Student: How does an antibody grip a surface where greasy side chains lie among both acidic and basic ones?

Tutor: It has to cover the greasy parts without burying a charge that has no partner. That is the problem on this interleukin-8-like protein from Elasmobranchii, the sharks and rays. Every structure and binding effect we discuss is a model's prediction, and none is measured.

Student: The target is: MNSKITVTVIAFFILYLSPTQCTLTIRSRVEPRCQCINYVSEPINPCRMKDIEILPISPHCSQVEVIITLKDGTKVCVDPEASWVKPMIDRLLVQN

The starting antibody Fv is: VH: EVQLVESGGVLVKPGGSLKLSCAASGFKFDFLHMSWVRQTPEKRLEWVATINNDGSYKYYTDDVKGRFTVSRDNARNNLFLQMSHLRSEDTGIYYCSRIYLGLTLDFWGRGTTLTVSS VL: DIQMTQSPTSLSVSVGETVTITCRISENINKKLAWYQQKEGKSPQLLVYAASNLEDGVPSRFSGSGSGTQYSLKINSLQSEDFGNYYCQHEKNLPLTFGGGTKVEIK

Co-folded model of the target and the binder:
Amino acid sequence: MNSKITVTVIAFFILYLSPTQCTLTIRSRVEPRCQCINYVSEPINPCRMKDIEILPISPHCSQVEVIITLKDGTKVCVDPEASWVKPMIDRLLVQN
Amino acid sequence: EVQLVESGGVLVKPGGSLKLSCAASGFKFDFLHMSWVRQTPEKRLEWVATINNDGSYKYYTDDVKGRFTVSRDNARNNLFLQMSHLRSEDTGIYYCSRIYLGLTLDFWGRGTTLTVSS
Amino acid sequence: DIQMTQSPTSLSVSVGETVTITCRISENINKKLAWYQQKEGKSPQLLVYAASNLEDGVPSRFSGSGSGTQYSLKINSLQSEDFGNYYCQHEKNLPLTFGGGTKVEIK
């Protein structure tokens, strides 16, 4: 085992041992109408999520909506002010 | 680290015009709504204006409609408040603030002081 | 506009006392309420959102409670760094309105 194999194994090991790095994208788009009818109140494991959409307020929707697409394709609305939601969104909004 | 830095507040005579600026850093500026809130000399807080993330919607308190215009430059992470026909009642400290996804003002800048006096 | 009535207007208290500030609202805001602290010479800082959720980094001696049209901010065992002005704000819809503020002074 030489240094190149050791470096590759360590890098590979680090990538597979970082389960908190579940791939989750966040995006924003403007919609003229409210899209959410029902809201999920229970916390959702971030690793079940595929992407998060932020829909801003508009003249026809006076509230911001957060829509999560799960990995199984299901779309759910969540309260952006729920105690489990804000910290997750804050991490996704950080810019290095 | 989230930072919001306002500038442009000065002494202006009644009827004058002024543009305030707010430089934002440390977050995806173009994802979030931004607001201007002012604090009167009596320490009361008054919401002034809100602009949505891409600038397509703008909202104003009734007192300032027709006199103030909020705008943003998402390429440079700047928020602006263009003010005209200034009155003594516009005197105060002007804060830019970040709106977390609902209507929570979760970060406030340092403030810039506008004095409207003859 | 949603009217916000904050009480008391001022408090003079000793370190270690428990403080309660109340905000009454002209309509049901369904826990859409925030609390802010403003120390002398500083900008406001978020303490509580959604009536009872503590912002990250805020000491656990602060707590928010309430529902409907009445909400409270409680400071258990007040510290010397806690003096300043406190404001409530509804988060229900635009226009945003604030309570008139509560000045907390160390006796």

I number each chain sequentially, with H: for heavy, L: for light and no prefix for the target.

I can only afford mutants predicted to improve binding. Does H:phenylalanine 27 to glutamine, with H:tyrosine 100 to aspartate and L:asparagine 53 to serine, qualify?

Tutor: It doesn't; predicted binding falls sharply, and no reliable pose emerges. In the starting design, H:Tyr100 lies against Lys86 and Ile89 and hydrogen-bonds to the Pro80 and Lys86 backbones, L:Asn53 bonds to the Glu81 backbone, and H:Phe27 only grazes the target. Three simultaneous swaps leave the blame unassigned.

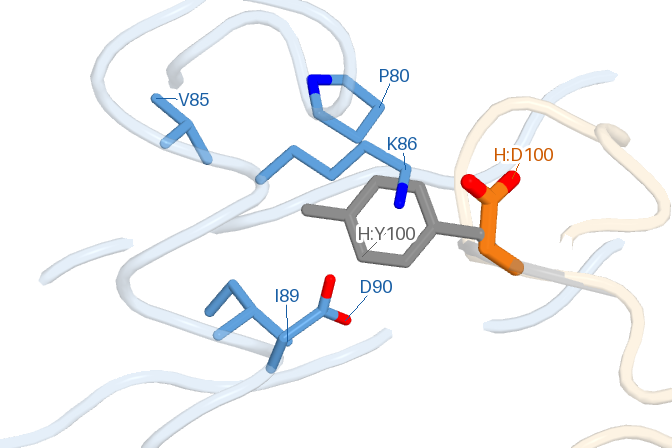
H:tyrosine 100 to aspartate, with the old side chain gray, the new one orange, and target residues including Pro80, Lys86 and Ile89 blue. Each close-up shows one of several predicted models, with close polar atoms joined by dashes; the description keeps to bonds found in a majority of the models.

Student: Would replacing the incumbent, our best so far, with the H:phenylalanine 27 to leucine mutant improve predicted binding?

Tutor: Yes, an improvement, and it becomes the incumbent. The contacts don't explain why. Phenylalanine brushes Leu93 and Gln95, while leucine makes no lasting contact. H:Leu101 gains packing on Lys86, but H:Lys28 loses its hydrogen bonds to the target's backbone.

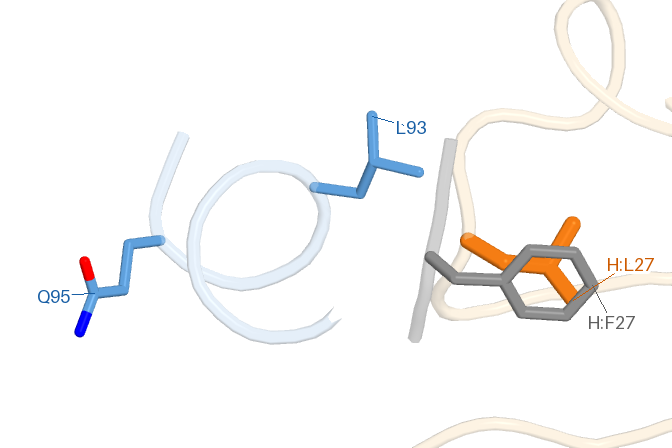
H:phenylalanine 27 to leucine, with Leu93 and Gln95.

Student: Your verdict on H:tyrosine 57 to valine: help, hindrance or neither?

Tutor: Neither, by prediction, so the incumbent stays. Valine keeps the packing on Ser58 and Pro59 and trades Val30 for Ile57. A small nonpolar group seems enough for this loop.

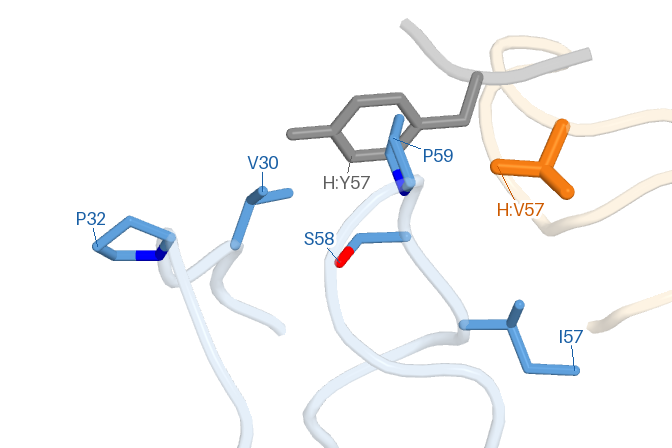
H:tyrosine 57 to valine, with Val30, Ile57, Ser58 and Pro59.

Student: Claim: the H:leucine 103 to arginine mutant and the incumbent bind about equally. True or false?

Tutor: False; the mutant is predicted to bind better and takes over. Leucine rests on Ile57, whereas arginine forms a salt bridge with Glu81. Pairing that acid plausibly outweighs the lost greasy contact.

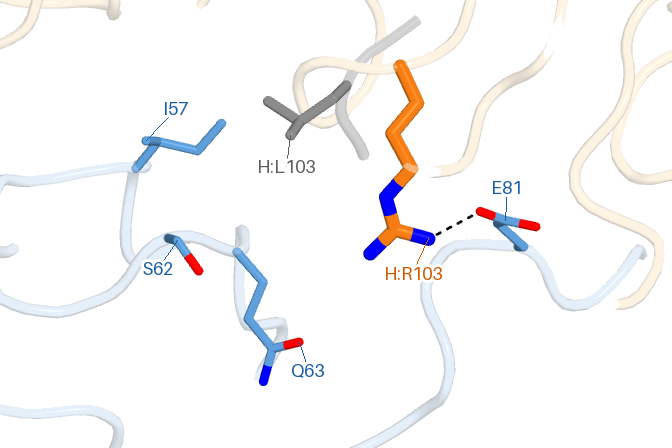
H:leucine 103 to arginine, with Ile57 and Glu81.

Student: Would H:asparagine 52 to glutamate, H:tyrosine 100 to leucine and L:tyrosine 49 to phenylalanine together be a gain or a loss?

Tutor: A large predicted loss. H:Glu52 drops asparagine's hydrogen bond to the Ile57 backbone. H:Leu100 still packs on Lys86 and Ile89 but has no hydroxyl to offer the Pro80 backbone. L:Phe49 keeps its Lys86 contact, so I suspect the two lost bonds, though neither is isolated.

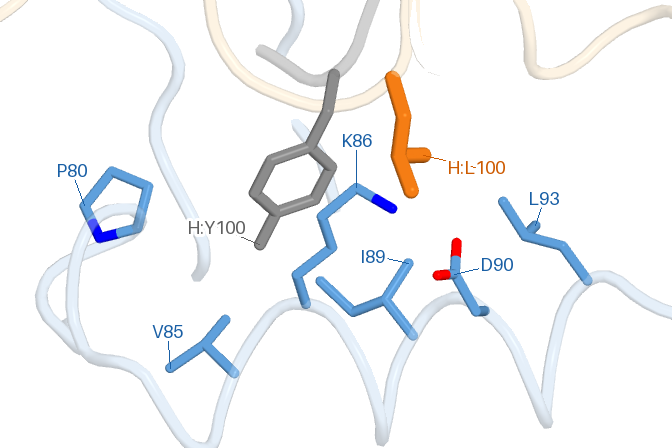
H:tyrosine 100 to leucine, with Pro80, Lys86, Ile89 and Leu93.

Student: Does H:tyrosine 57 to arginine earn a place in my budget?

Tutor: It doesn't; predicted binding goes down. Tyrosine covers Ile57, Ser58 and Pro59, while arginine retains only Pro59. Since valine is tolerated, coverage of this uncharged loop probably matters more than having a ring.

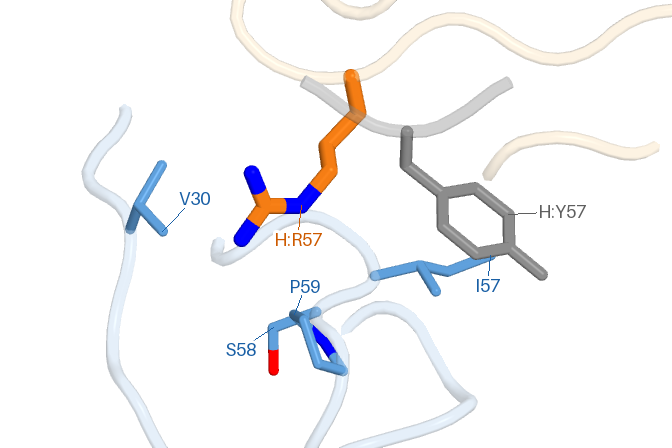
H:tyrosine 57 to arginine, with Ile57, Ser58 and Pro59.

Student: Would H:tyrosine 100 to lysine improve on the incumbent?

Tutor: No, a major predicted setback, with no dependable pose. Tyrosine bonds to the Pro80 backbone and nestles against Pro80, Lys86 and Ile89. Lysine presumably fills that space poorly, and it would bring positive charge close to Lys86.

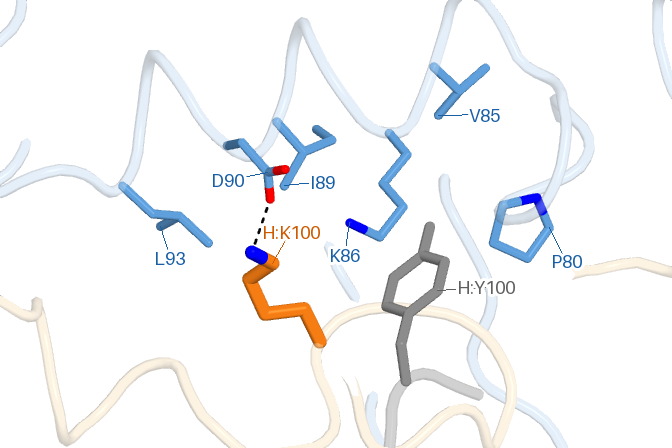
H:tyrosine 100 to lysine, with Pro80, Lys86 and Ile89.

Student: How do you judge H:serine 56 to glutamate, H:tyrosine 57 to valine and L:glutamate 55 to asparagine together?

Tutor: A predicted help, and all three carry forward. H:Glu56 just reaches Pro59, where serine has no steady contact, and H:Val57 preserves the loop packing. L:Asn55 gives up a salt bridge with Lys86 but also removes a negative charge near Asp90. That relief may contribute, though the credit belongs to the set.

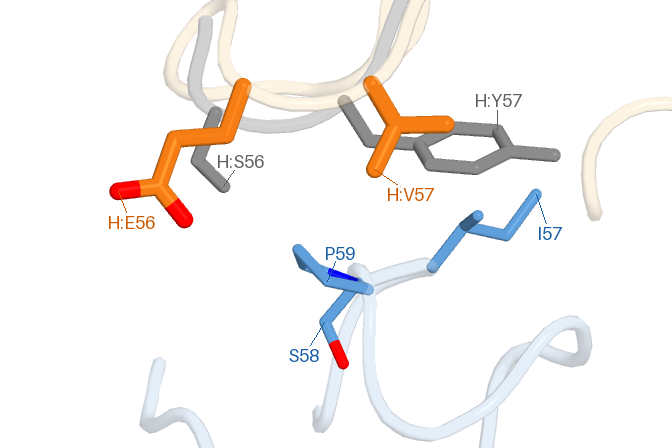
H:tyrosine 57 to valine and H:serine 56 to glutamate, with Ile57, Ser58 and Pro59.

Student: True or false: combining H:leucine 32 to tryptophan, H:asparagine 52 to glutamine and H:glycine 102 to glutamate leaves binding about equal?

Tutor: False; predicted binding is far worse, and the pose shifts. H:Trp32 packs on Leu93 and H:Glu102 on Ile57 and Val64, where the old residues make only glancing contact. H:Gln52 loses the Ile57 backbone bond. That loss, the added bulk or an acid against greasy residues could each be responsible.

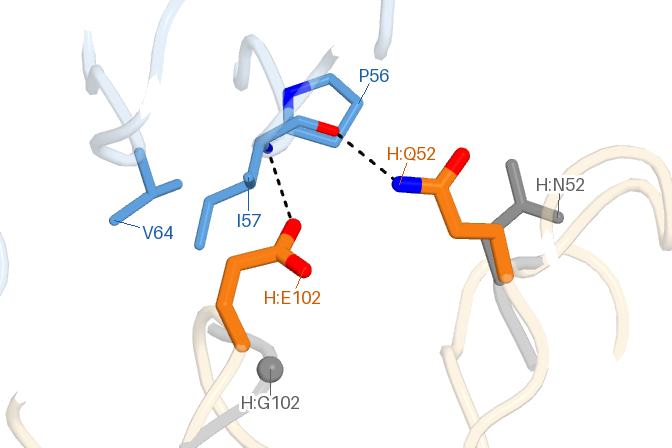
H:asparagine 52 to glutamine and H:glycine 102 to glutamate, with Pro56, Ile57 and Val64, the old binder laid onto the new pose.

Student: Is H:leucine 101 to valine a gain or a loss?

Tutor: Neither one in the prediction, so leucine stays. Both pack on Val64, Pro80 and Glu81, suggesting that either branched hydrocarbon suffices.

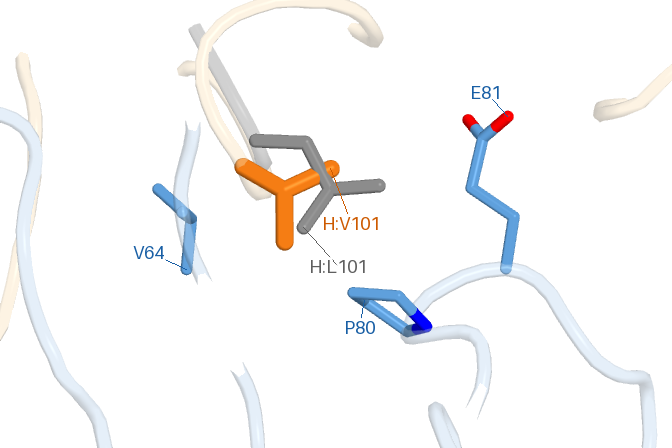
H:leucine 101 to valine, with Val64, Pro80 and Glu81.

Student: Does H:asparagine 53 to tyrosine, with H:tyrosine 59 to lysine and L:alanine 50 to leucine, qualify for my budget?

Tutor: It doesn't; expected binding drops. H:Tyr53 adds Val30 to the existing Pro56 contact, and H:Lys59 loses a faint touch on Ile57. L:Leu50 presses more closely on Glu81, while L:Asn53 loses its bond to that residue's backbone. Crowding there is one possible cause.

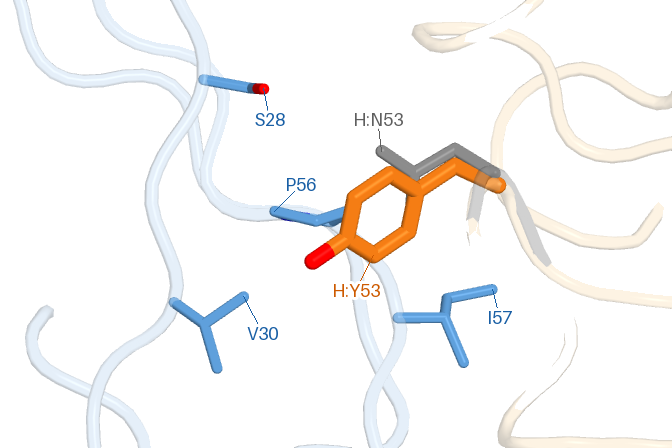
H:asparagine 53 to tyrosine, with Ser28, Val30, Pro56 and Ile57.

Student: Would switching to L:leucine 94 to glycine be an improvement?

Tutor: No, it's predicted to be a lateral change, and the incumbent stays. Neither residue holds a steady contact with the target, so there is apparently little to lose.

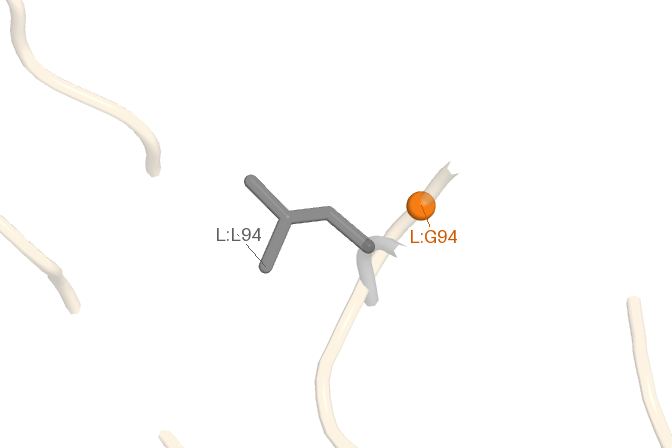
L:leucine 94 to glycine, with no target residue near enough to draw.

Student: What's your verdict on H:glycine 26 to alanine, H:threonine 104 to tyrosine and L:leucine 94 to glycine together?

Tutor: A predicted help, giving a new incumbent. H:Ala26 keeps the backbone bond to Gln95, and L:Gly94 stays clear of the target. Unlike the incumbent's threonine, H:Tyr104 packs on Glu81 and hydrogen-bonds to it. Elsewhere, L:Asn55 gains a bond to Lys86. The tyrosine is a plausible contributor but is never tried alone.

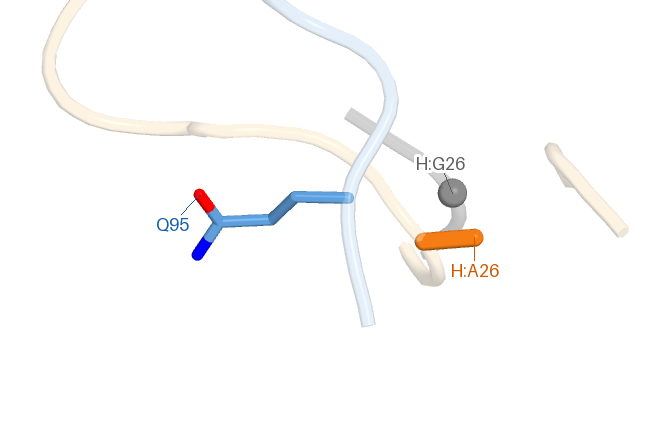
H:glycine 26 to alanine, with Gln95, the old binder laid onto the new pose.

Student: Claim: a mutant with H:lysine 28 to arginine, H:arginine 103 to tyrosine and L:alanine 50 to valine matches the incumbent. True or false?

Tutor: False; it's predicted to bind far worse. H:Arg28 keeps Leu93 but loses Gln95, and L:Val50 still packs on Glu81. H:Tyr103 forfeits the Glu81 salt bridge, and H:Tyr104 lets go of that acid too. I suspect this weakened hold on Glu81, though the swaps aren't separated.

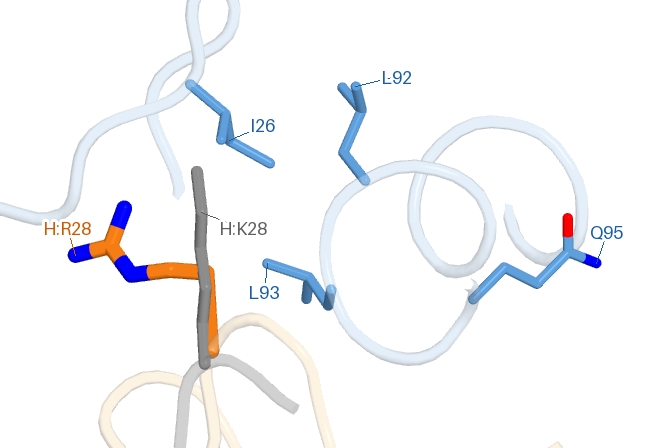
H:lysine 28 to arginine, with Ile26, Leu92, Leu93 and Gln95.

Student: Would H:tyrosine 100 to glutamine be a gain or a loss?

Tutor: A large predicted loss, with no trustworthy pose. Tyrosine bonds to the Pro80 backbone and packs on Lys86. Glutamine can hydrogen-bond too, but lacks the ring and the reach, so the site seems to need more than polarity.

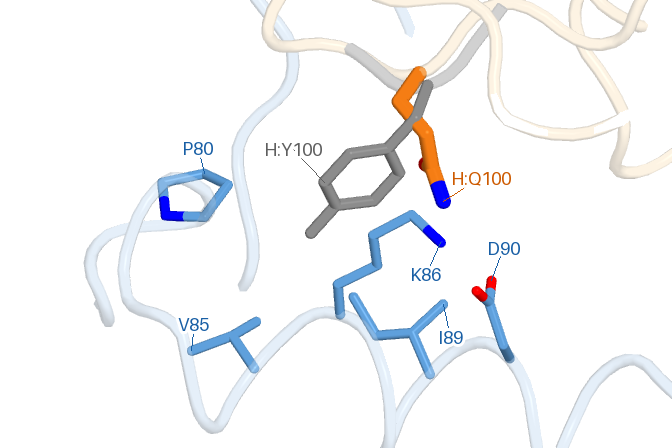
H:tyrosine 100 to glutamine, with Pro80, Lys86 and Ile89, the mutant laid onto the earlier design's pose.

Student: Which design comes out best?

Tutor: The one carrying H:Ala26, H:Leu27, H:Glu56, H:Val57, H:Arg103, H:Tyr104, L:Asn55 and L:Gly94. It is predicted to bind far better than the start, with a confidently modelled interface.

Its sequence is: VH: EVQLVESGGVLVKPGGSLKLSCAASALKFDFLHMSWVRQTPEKRLEWVATINNDGEVKYYTDDVKGRFTVSRDNARNNLFLQMSHLRSEDTGIYYCSRIYLGRYLDFWGRGTTLTVSS VL: DIQMTQSPTSLSVSVGETVTITCRISENINKKLAWYQQKEGKSPQLLVYAASNLNDGVPSRFSGSGSGTQYSLKINSLQSEDFGNYYCQHEKNGPLTFGGGTKVEIK

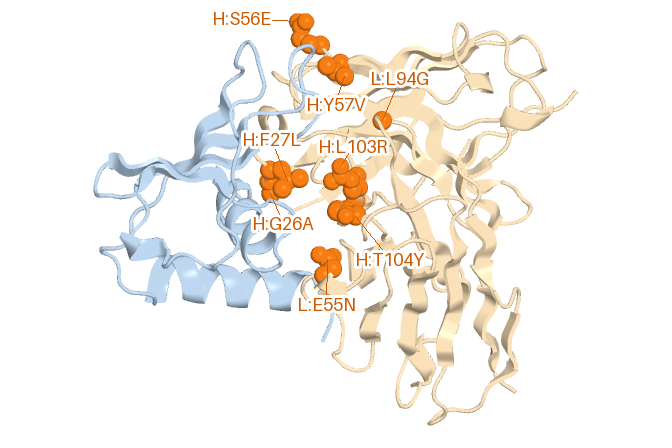
The whole final complex, with the target pale blue, the binder pale orange and side chains that differ from the start as orange spheres.

Student: So what does this target want from a binder?

Tutor: The predictions favor tyrosine at H:100, with its ring against Lys86 and a hydrogen bond to the Pro80 backbone. Every mutant replacing it fares far worse. They favor a positive charge and hydrogen-bond donors around Glu81, supplied by H:Arg103, H:Tyr104 and L:Asn53. H:Arg98 pairs with Asp90 and H:Asp106 with Lys86, though neither is varied.

Modest nonpolar side chains suffice at H:57, on the Ile57 to Pro59 loop, and at H:101, against Val64 and Pro80. H:Phe31 covers Ile26 to Ser28 and Leu93, while the backbones of H:Ala26 and H:Lys28 hold the target's tail.

The predictions argue against arginine at H:57. More tentatively, since those swaps come in groups, avoid lengthening H:Asn52 or giving up the charge at H:103.